Review of a minibinder against a Thiomicrospira FliG C-terminal domain-containing protein

Target sequence: MEIKAKRQQSGQYVIEVGPTIFNLPENVVEALSKVIRERFKVVTEQDKERMQKRLTAYRALAGKLTQIENALMQDLLTQISSEQMVTLARIAQGDEVYKKIVANLSRQNARQFEEDFKRLDKISIHQASTQMEKMVPILKKVIQARKQIQAEG

Starting binder, 65 residues: SRARVRRLFRRLLRAIRRAKRARARGETMSDDENLDYLEAYLDFLEAAPDGDVDDFYDELIEAEQ

A model of the two together, with the target as the first chain:
């Protein structure tokens, strides 16, 4: 979506938002600019805080995954992407998640993971949250499947 | 719904408290207990991705400390 704004000789502003065109007097544009700026600042800070709180919870989940048996970790790792594995290792405190992942991959896949981890040395809070949200239902299915097998045995 | 999220959150809190008591006693949780903990955590996280539940996240973070 493309946005354009031009001030006319009359003092009016022509604002294009995709296919829509607005004609606004200068005083309306000034008022609108102030309102948008204030609302965006407040929403952005609140969104950042909310995402950080969620990331803290995801970090705790990642840490708990180091306590599961290796066979279950191997099952989990077959169901998630390399980017998701790196995300888990990057959000975690310390290197225990990194080590648990490496220990539960084939030699070839572990080398690939280590390279991907180095390559993705910075991930934004938004990127981490997106990957964790996608990963939650995957992890849930794997955990539930293991519980069903144990209940039957 | 917020009622469902609250129910899942209470279940997660019980799991966290159990884990904290075991740690305080120097005990290791069983495989079944670890799976129950993970399931409760994942159920909550899946149900509560939106901002309407920020107070649950605040309480969760405090409970895990």
């Amino acid at each position: 979506m493309e946005i354009k704004a031009k001030r006319q000789q009359s003092g009016q502003y022509v604002i294009e938002v995709g296919p829509t065109i607005f004609n606004l007097p200068e005083n309306v544009v000034e008022a609108l600019s102030k309102v948008i700026r204030e609302r965006f600042k407040v929403v952005t800070e609140q969104d950042k805080e909310r995402m950080q709180k969620r990331l803290t919870a995801y970090r705790a989940l990642a840490g708990k995954l180091t306590q599961i048996e290796n066979a279950l970790m191997q099952d989990l790792l077959t169901q998630i992407s390399s980017e998701q594995m790196v995300t888990l290792a990057r959000i975690a405190q310390g290197d225990e998640v990194y080590k648990k992942i490496v220990a539960n991959l084939s030699r070839q896949n572990a080398r690939q993971f280590e390279e991907d981890f180095k390559r993705l040395d910075k991930i934004s809070i938004h990127q981490a949250s997106t990957q964790m949200e996608k990963m939650v239902p995957i992890l849930k299915k794997v955990i539930q499947a293991r519980k069903q097998i144990q209940a039957e045995g | 719904s917020r009622a469902r999220v609250r129910r899942l959150f209470r279940r997660l809190l019980r799991a966290i408290r159990r884990a904290k008591r075991a740690r305080a006693r120097g005990e290791t949780m069983s495989d079944d207990e670890n799976l129950d903990y993970l399931e409760a955590y994942l159920d909550f996280l899946e149900a509560a991705p939106d901002g309407d539940v920020d107070d649950f996240y605040d309480e969760l973070i405090e409970a895990e400390q």

The site was a largely helical surface of the target. Nonpolar side chains from Y58, L61, L65, V136, L139 and I143 lay among the basic residues R50, K53, R54, K64, K140 and K147. The starting binder laid helix 2 along this surface, while the following loop and helix 3 met the target from R50 to A57. All structures and binding effects described here were computed, and none was measured.

Each mutant was made from the incumbent, the best design up to that point, and compared with it. Mutations always refer to the binder, and the residues they touched belong to the target.

The first mutant was D43Y/L45I/E46Q. In helix 2, D43 and E46 had formed salt bridges with the target's K140, and L45 had rested on Y58 and V136. The calculation disfavored it. I45 kept the leucine's partners, Y43 lay against K140 and hydrogen-bonded to Q144, and Q46 hydrogen-bonded to K140. These neutral contacts probably made a poor substitute for charge pairing with the lysine.

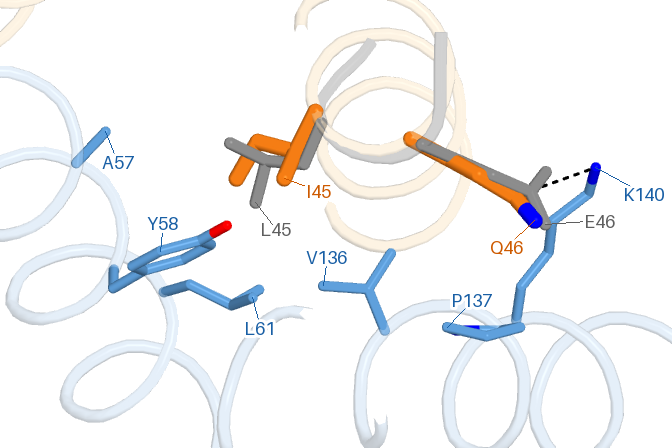
L45I and E46Q near target Y58, V136 and K140, with old side chains gray, new ones orange and target residues blue. Each close-up shows one of several predicted models, with close polar atoms joined by dashes; the text counts only contacts that most of the models share.

In D32I/L38E/D50K/Y57F, the peripheral D32 and D50 had only grazed the target, whereas L38 had sat against K64, L65 and I143, and Y57 against K53, R54 and A57. This was expected to be a much weaker binder. I32 reached Q150, but E38 retained only I143, and F57 lost K53. A carboxylate in a largely nonpolar spot was the likeliest cost.

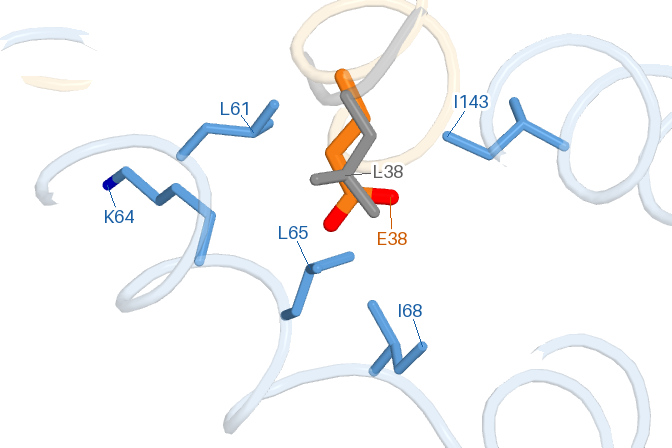
L38E among target K64, L65 and I143.

L45W/Y57E/D58W replaced the leucine on target Y58 and V136, the tyrosine spanning K53, R54 and A57, and the aspartate paired with K53. It was far inferior by the score. W45 reached additional residues and hydrogen-bonded to E133, but E57 merely brushed R54, and W58 traded the salt bridge for contact with T56. Helix 3 had apparently given up more than the tryptophans supplied.

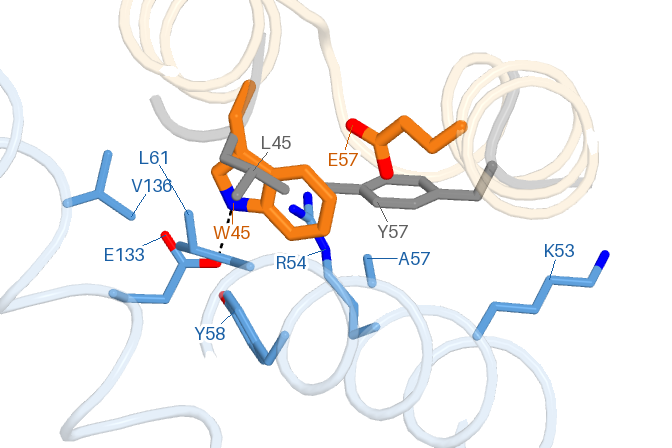
L45W and Y57E near target R54, A57, Y58 and E133.

Next came E39K/I61M/E64R. E39 had paired with target K147 and hydrogen-bonded to Q144, I61 had touched K53 and T56, and E64 had skimmed A60. The mutant was disfavored. R64 moved against A60, M61 lost K53, and K39 lay beside Q144 and K147 without either polar bond. Setting one lysine against another plausibly contributed.

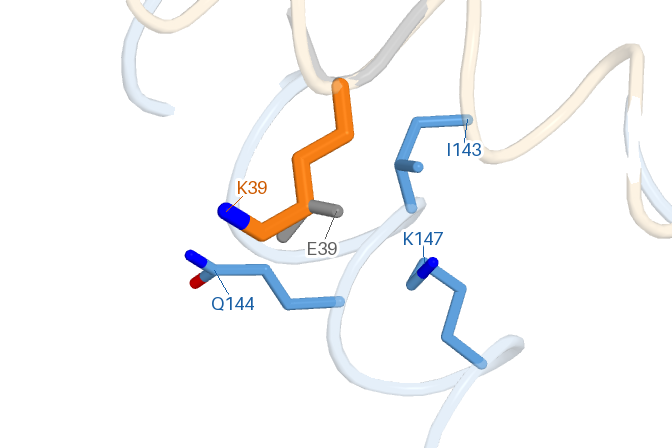
E39K beside target Q144 and K147.

L35A/Y41M/E46Y altered helix 2, where L35 had covered target I143, R146 and K147, Y41 had touched L61 and hydrogen-bonded to the A57 backbone, and E46 had paired with K140. The score was essentially unchanged. A35 made little contact, but M41 spread over A60, L61 and K64, and Y46 over V136, P137 and K140. The binder's N34 also gained a hydrogen bond to the target's Q67 backbone. Gains and losses may have cancelled.

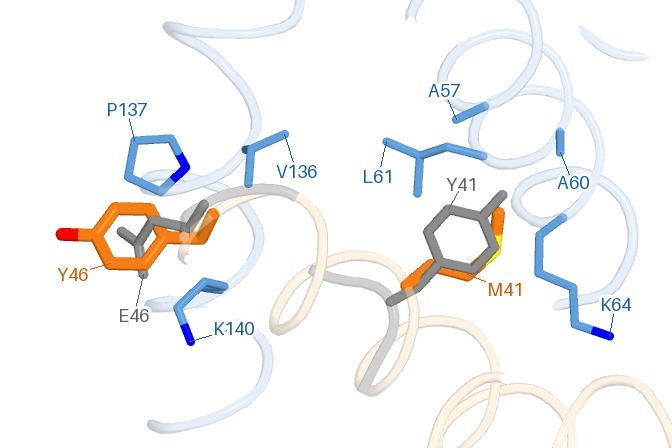
Y41M and E46Y near target A60, L61, P137 and K140.

L35G/Y37E/E39D/D54R changed the residues that had touched target I143, K64, K147 and R50, respectively. The calculation strongly disfavored it. E37 gained a salt bridge with K64 and D39 kept one with K147, but G35 and R54 of the binder were left with only faint contacts. Glycine may have destabilized helix 2, and the new arginine faced an already basic patch.

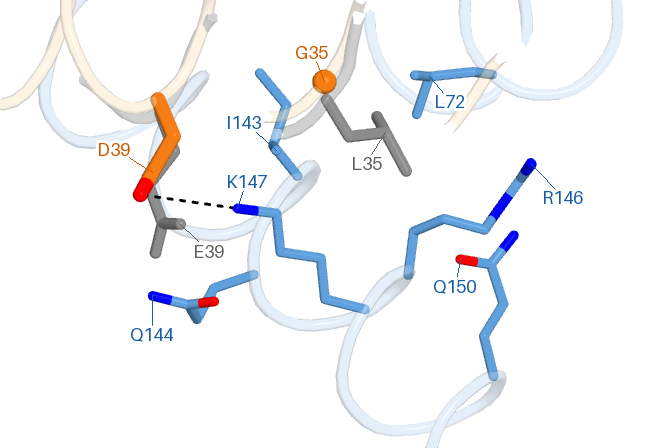
E39D and L35G near target I143, Q144 and K147.

Before L35Q/L45Y/E64Q, the leucines had rested on the target's I143 and V136 regions, and E64 had been marginal. A much weaker binder was predicted. Q35 turned to L72, while Y45 hydrogen-bonded to the target's A57 backbone and the binder's Y41 lost that same bond. The larger residue at 45 may have crowded its neighbor.

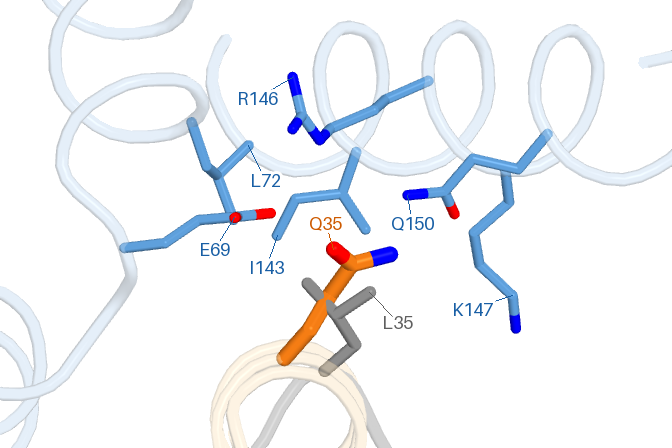
L35Q near target L72, I143 and K147.

L38E/Y41H/L42Y/I61A involved L38 on target L65 and I143, Y41 on A57 and L61, L42 among L61, V136, L139 and K140, and I61 on K53 and T56. By the score it was greatly inferior. No reliable binding arrangement emerged, so new contacts could not be read. Added charge at 38 and bulk at 42 were both plausible causes.

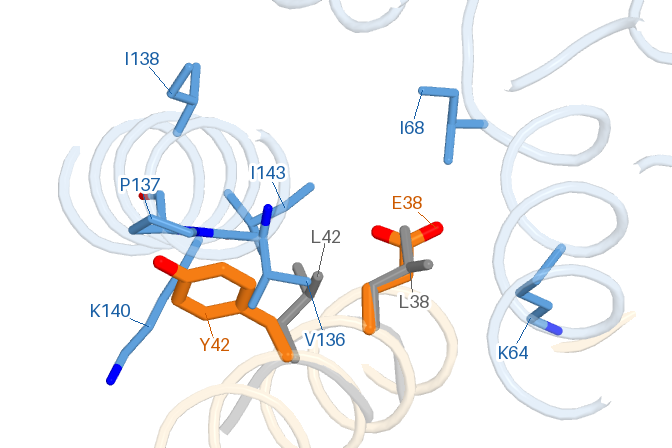
L42Y and L38E overlaid on the incumbent's pose, near target K64, V136, K140 and I143.

E39D/Y41Q/P49R shortened the acid paired with target K147, replaced the tyrosine on A57 and L61, and removed a loop proline whose backbone had hydrogen-bonded to R54. The calculation favored it, and it became the incumbent with all three mutations. D39 kept the salt bridge, Q41 stayed on L61, and R49 reached E133, an acidic residue that may have suited arginine. The binder's N34 gained contacts with K64 and the Q67 backbone, and its G51 took up a backbone bond to R54. Credit could not be assigned to any one mutation.

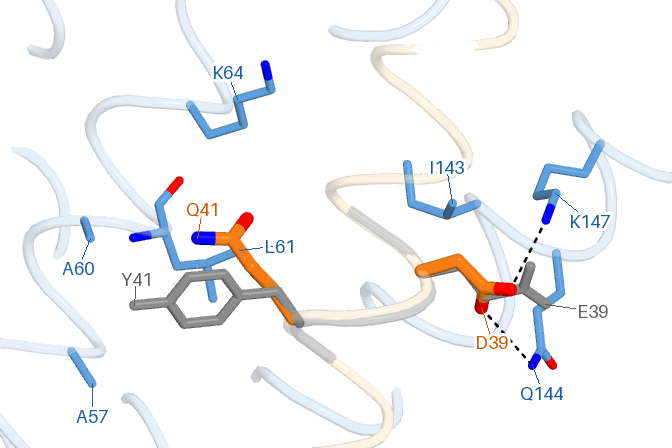
E39D and Y41Q near target A57, L61 and K147.

In L35A/L38F/D54N, L35 had touched target I143 and K147, L38 had touched K64 and L65, and D54 had lain against R50. The calculation had no real preference, and the incumbent stayed. A35 and N54 made little contact, while F38 extended to L61, I68, L76 and L139. Position 38 evidently had room for a larger nonpolar group, which may have offset the losses.

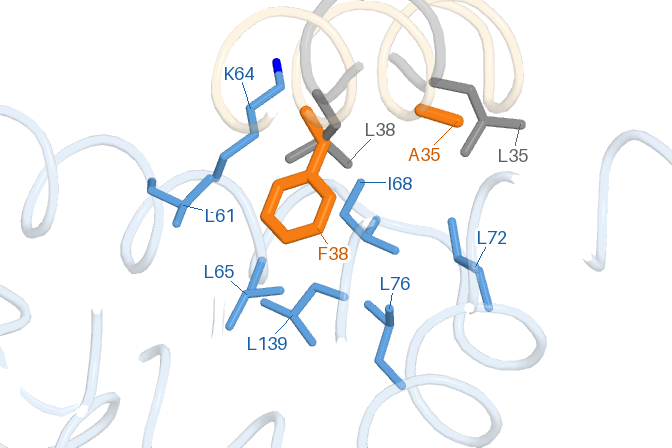
L38F and L35A near target L61, L65, I68, L72 and L76.

L35I/D36Y/Y37K changed consecutive residues that had respectively covered target I143, paired with K147 and leaned on K64. It was expected to be a weaker binder. I35 moved to L72, Y36 found no lasting partner, and K37 hydrogen-bonded to Q67. The binder's N34 and L38 both lost K64. Removing an acid and adding a base probably suited this lysine-rich surface poorly.

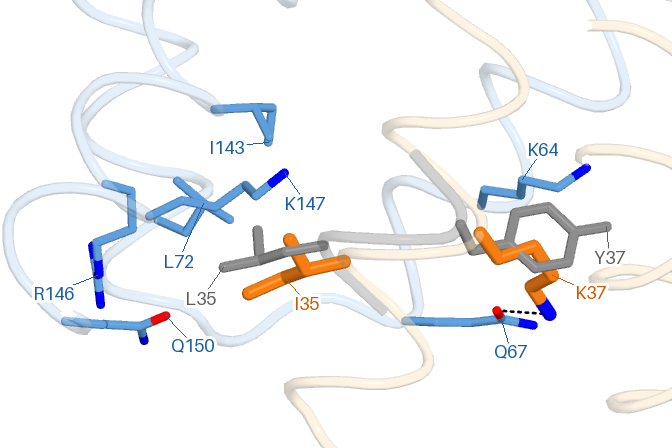
L35I and Y37K near target K64, Q67, L72 and I143.

Y37E/A48L/D58Y/E64R followed. Y37 had leaned on target K64, the A48 backbone had bonded to R54, D58 had paired with K53, and E64 had been peripheral. The mutant was inferior by the score. E37 formed a salt bridge with K64, and L48 and R64 added contacts with R54 and A60. However, Y58 of the binder hardly reached K53, and its D36 and R49 lost K147 and E133. The losses apparently outweighed the gains.

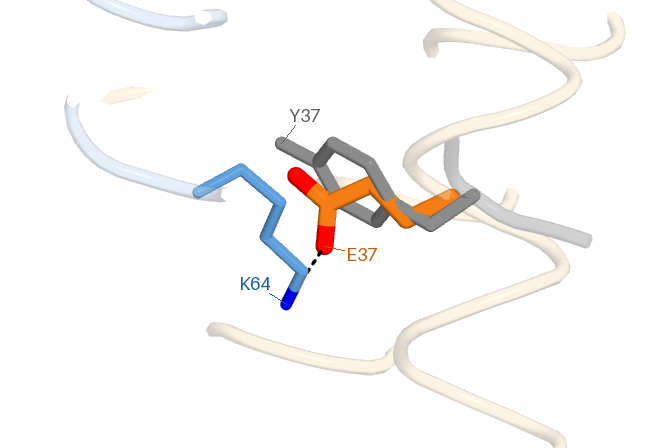
Y37E beside target K64.

With R25G/Q41F/R49A, R25 in helix 1 had made no regular target contact, Q41 had touched L61, and R49 had touched E133. The calculation disfavored the combination. F41 covered A60 and L61, but A49 offered only a backbone bond to R54, and the binder's N34 lost its bond to Q67. The advantage of the earlier Y41Q/P49R-containing mutant may have been partly undone, although glycine could also have loosened helix 1.

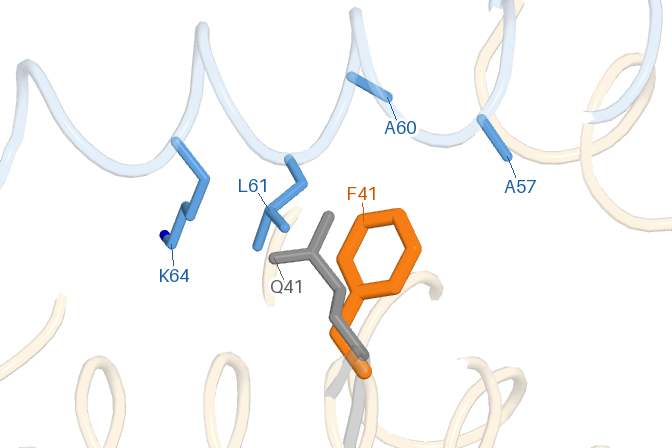
Q41F near target A60 and L61.

Q41L/L42Q/R49F/E64D replaced Q41 on target L61, L42 among L61, V136, L139, K140 and I143, R49 on E133, and the marginal E64. Predicted binding was much weaker. The binder adopted a different pose, with L41 reaching V136 and Q42 keeping only V136 and a hydrogen bond to K140. A polar amide at 42 had probably removed a nonpolar anchor.

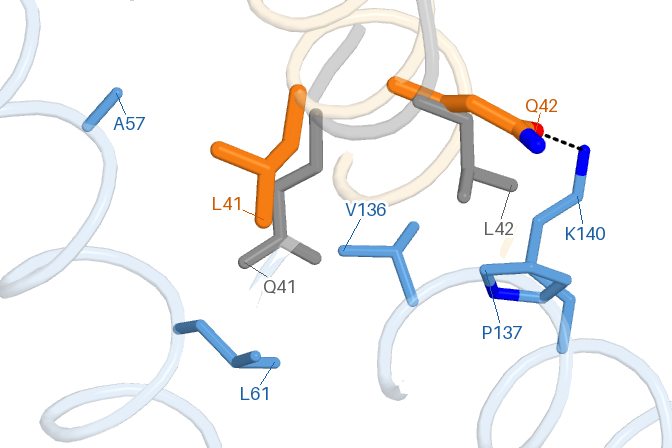
L42Q and Q41L near target L61, V136 and K140, with the old binder overlaid on the new pose.

L38M/L42Q/R49K changed the same leucine and arginine, along with L38, which had rested on target K64 and L65. It too was heavily disfavored. The pose shifted, K49 left E133, and M38 moved onto L61, L139 and K140, former partners of L42. A second displacement with Q42 strengthened the inference that leucine there held the helix in place.

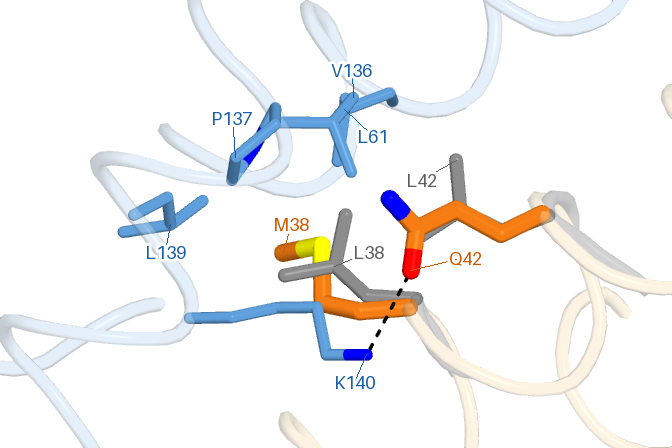
L38M and L42Q near target L61, L139 and K140, with the old binder overlaid on the new pose.

In L35K/Q41T/D54E/Y57F, the old residues had touched, in order, target I143 and K147, L61, R50, and the K53 to A57 stretch. The result was far inferior by the score. Yet K35 formed a salt bridge with E69, and E54 paired with R50 and R54. F57 again lost K53, and the binder's N34 and L38 lost K64, but the contacts did not clearly explain so large a drop.

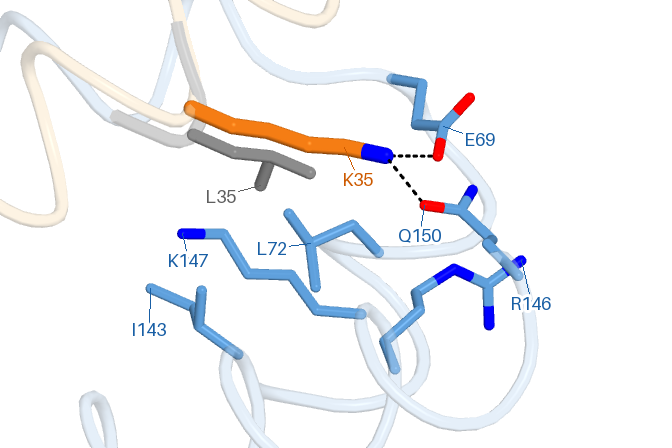
L35K near target E69, L72 and Q150.

F9L/D31Q/L38I/E59R combined two positions without lasting target contact, F9 and E59, with D31, which had sat near the like-charged target E69, and L38 on K64 and L65. It was expected to be a stronger binder and became the incumbent, carrying all four mutations forward. Q31 lay against E69, and I38 touched I143 as well as K64 and L65. Relief of charge repulsion and a better nonpolar fit were both plausible, though neither was isolated. L9 and R59 remained off the interface.

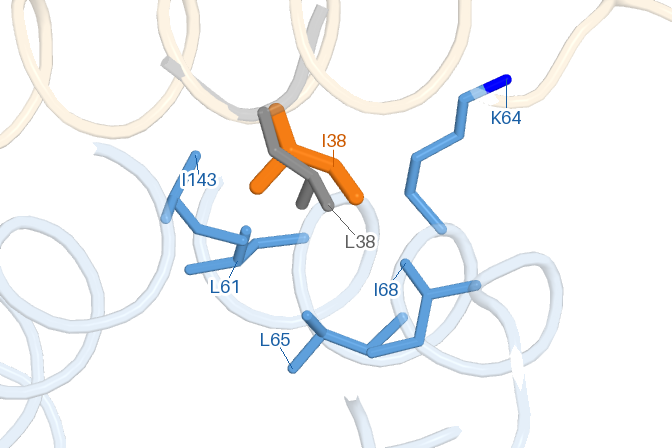
L38I among target K64, L65 and I143.

L42R/E46D/L60R/E64D altered the leucine among target L61, V136 and L139, the glutamate paired with K140, and two helix 3 residues that had skimmed A57. The calculation disfavored it by a wide margin, and the binder could not be placed with confidence. Arginine at 42 would have put a charge into a nonpolar patch beside K140, making it the leading suspect.

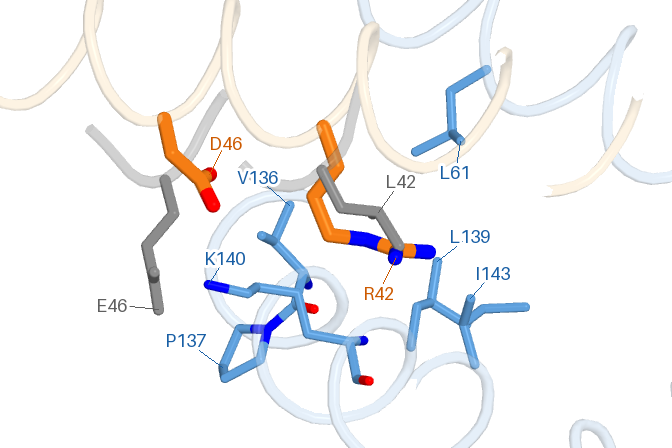
L42R and E46D overlaid on the incumbent's pose, near target L61, V136, L139 and K140.

For D32Q/I38E/L45V/D58Y, D32 had grazed target Q150, I38 had sat on K64, L65 and I143, L45 had covered Y58 and L61, and D58 had paired with K53. This mutant was greatly inferior by the score, with no dependable pose. As with the earlier glutamates at 38, burial of a charge was a likely cause, perhaps compounded by the changes at 45 and 58.

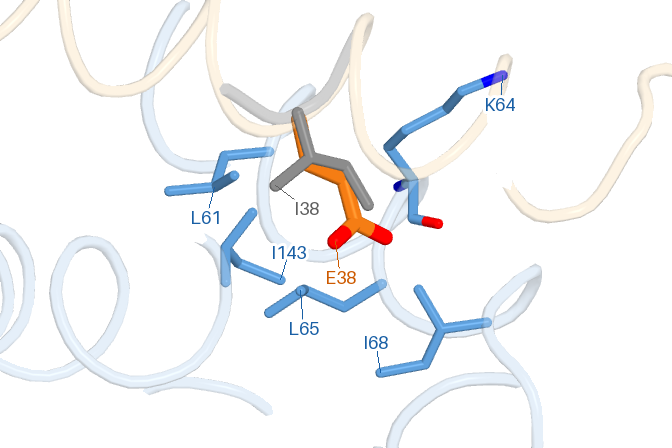
I38E overlaid on the incumbent's pose, near target K64, L65 and I143.

The best design overall was the starting binder with F9L/D31Q/L38I/E39D/Y41Q/P49R/E59R. It was far superior to the start by the score, and its interface was predicted with confidence.

Final sequence: SRARVRRLLRRLLRAIRRAKRARARGETMSQDENLDYIDAQLDFLEAARDGDVDDFYDRLIEAEQ

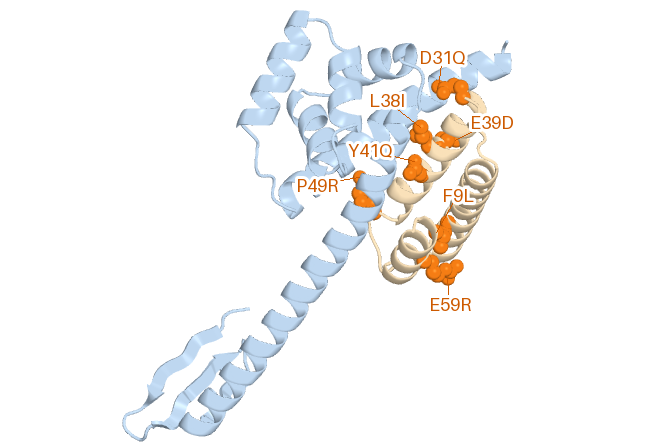
The final complex, with the target pale blue, the binder pale orange and the side chains that differ from the start as orange spheres.

The predictions favored a nonpolar strip on helix 2, though every inference came from mutants with several changes. Binder position 38, facing target L65 and I143, suited isoleucine or leucine and tolerated phenylalanine. Position 42 was best as leucine, against L61, V136 and L139, as was position 45, against Y58 and L61. Position 35 could shrink to alanine when other contacts grew, and position 41 needed no aromatic ring, with glutamine serving in the best design.

Around that strip, the predictions favored acids facing the target's basic residues: binder D36 and D39 at K147, D43 and E46 at K140, D54 at R50 and R54, and D58 at K53. Tyrosines at 37 and 57 covered target K64 and the K53 to A57 stretch, and N34 hydrogen-bonded to K64 and Q67. Near the target's own acids, the favored residues were a neutral glutamine at 31, beside E69, and arginine at 49, beside E133. The changes to avoid were glutamate at 38, polar or bulky residues at 42, bases in place of the acids at 39 and 54, and new salt bridges gained at the expense of existing packing.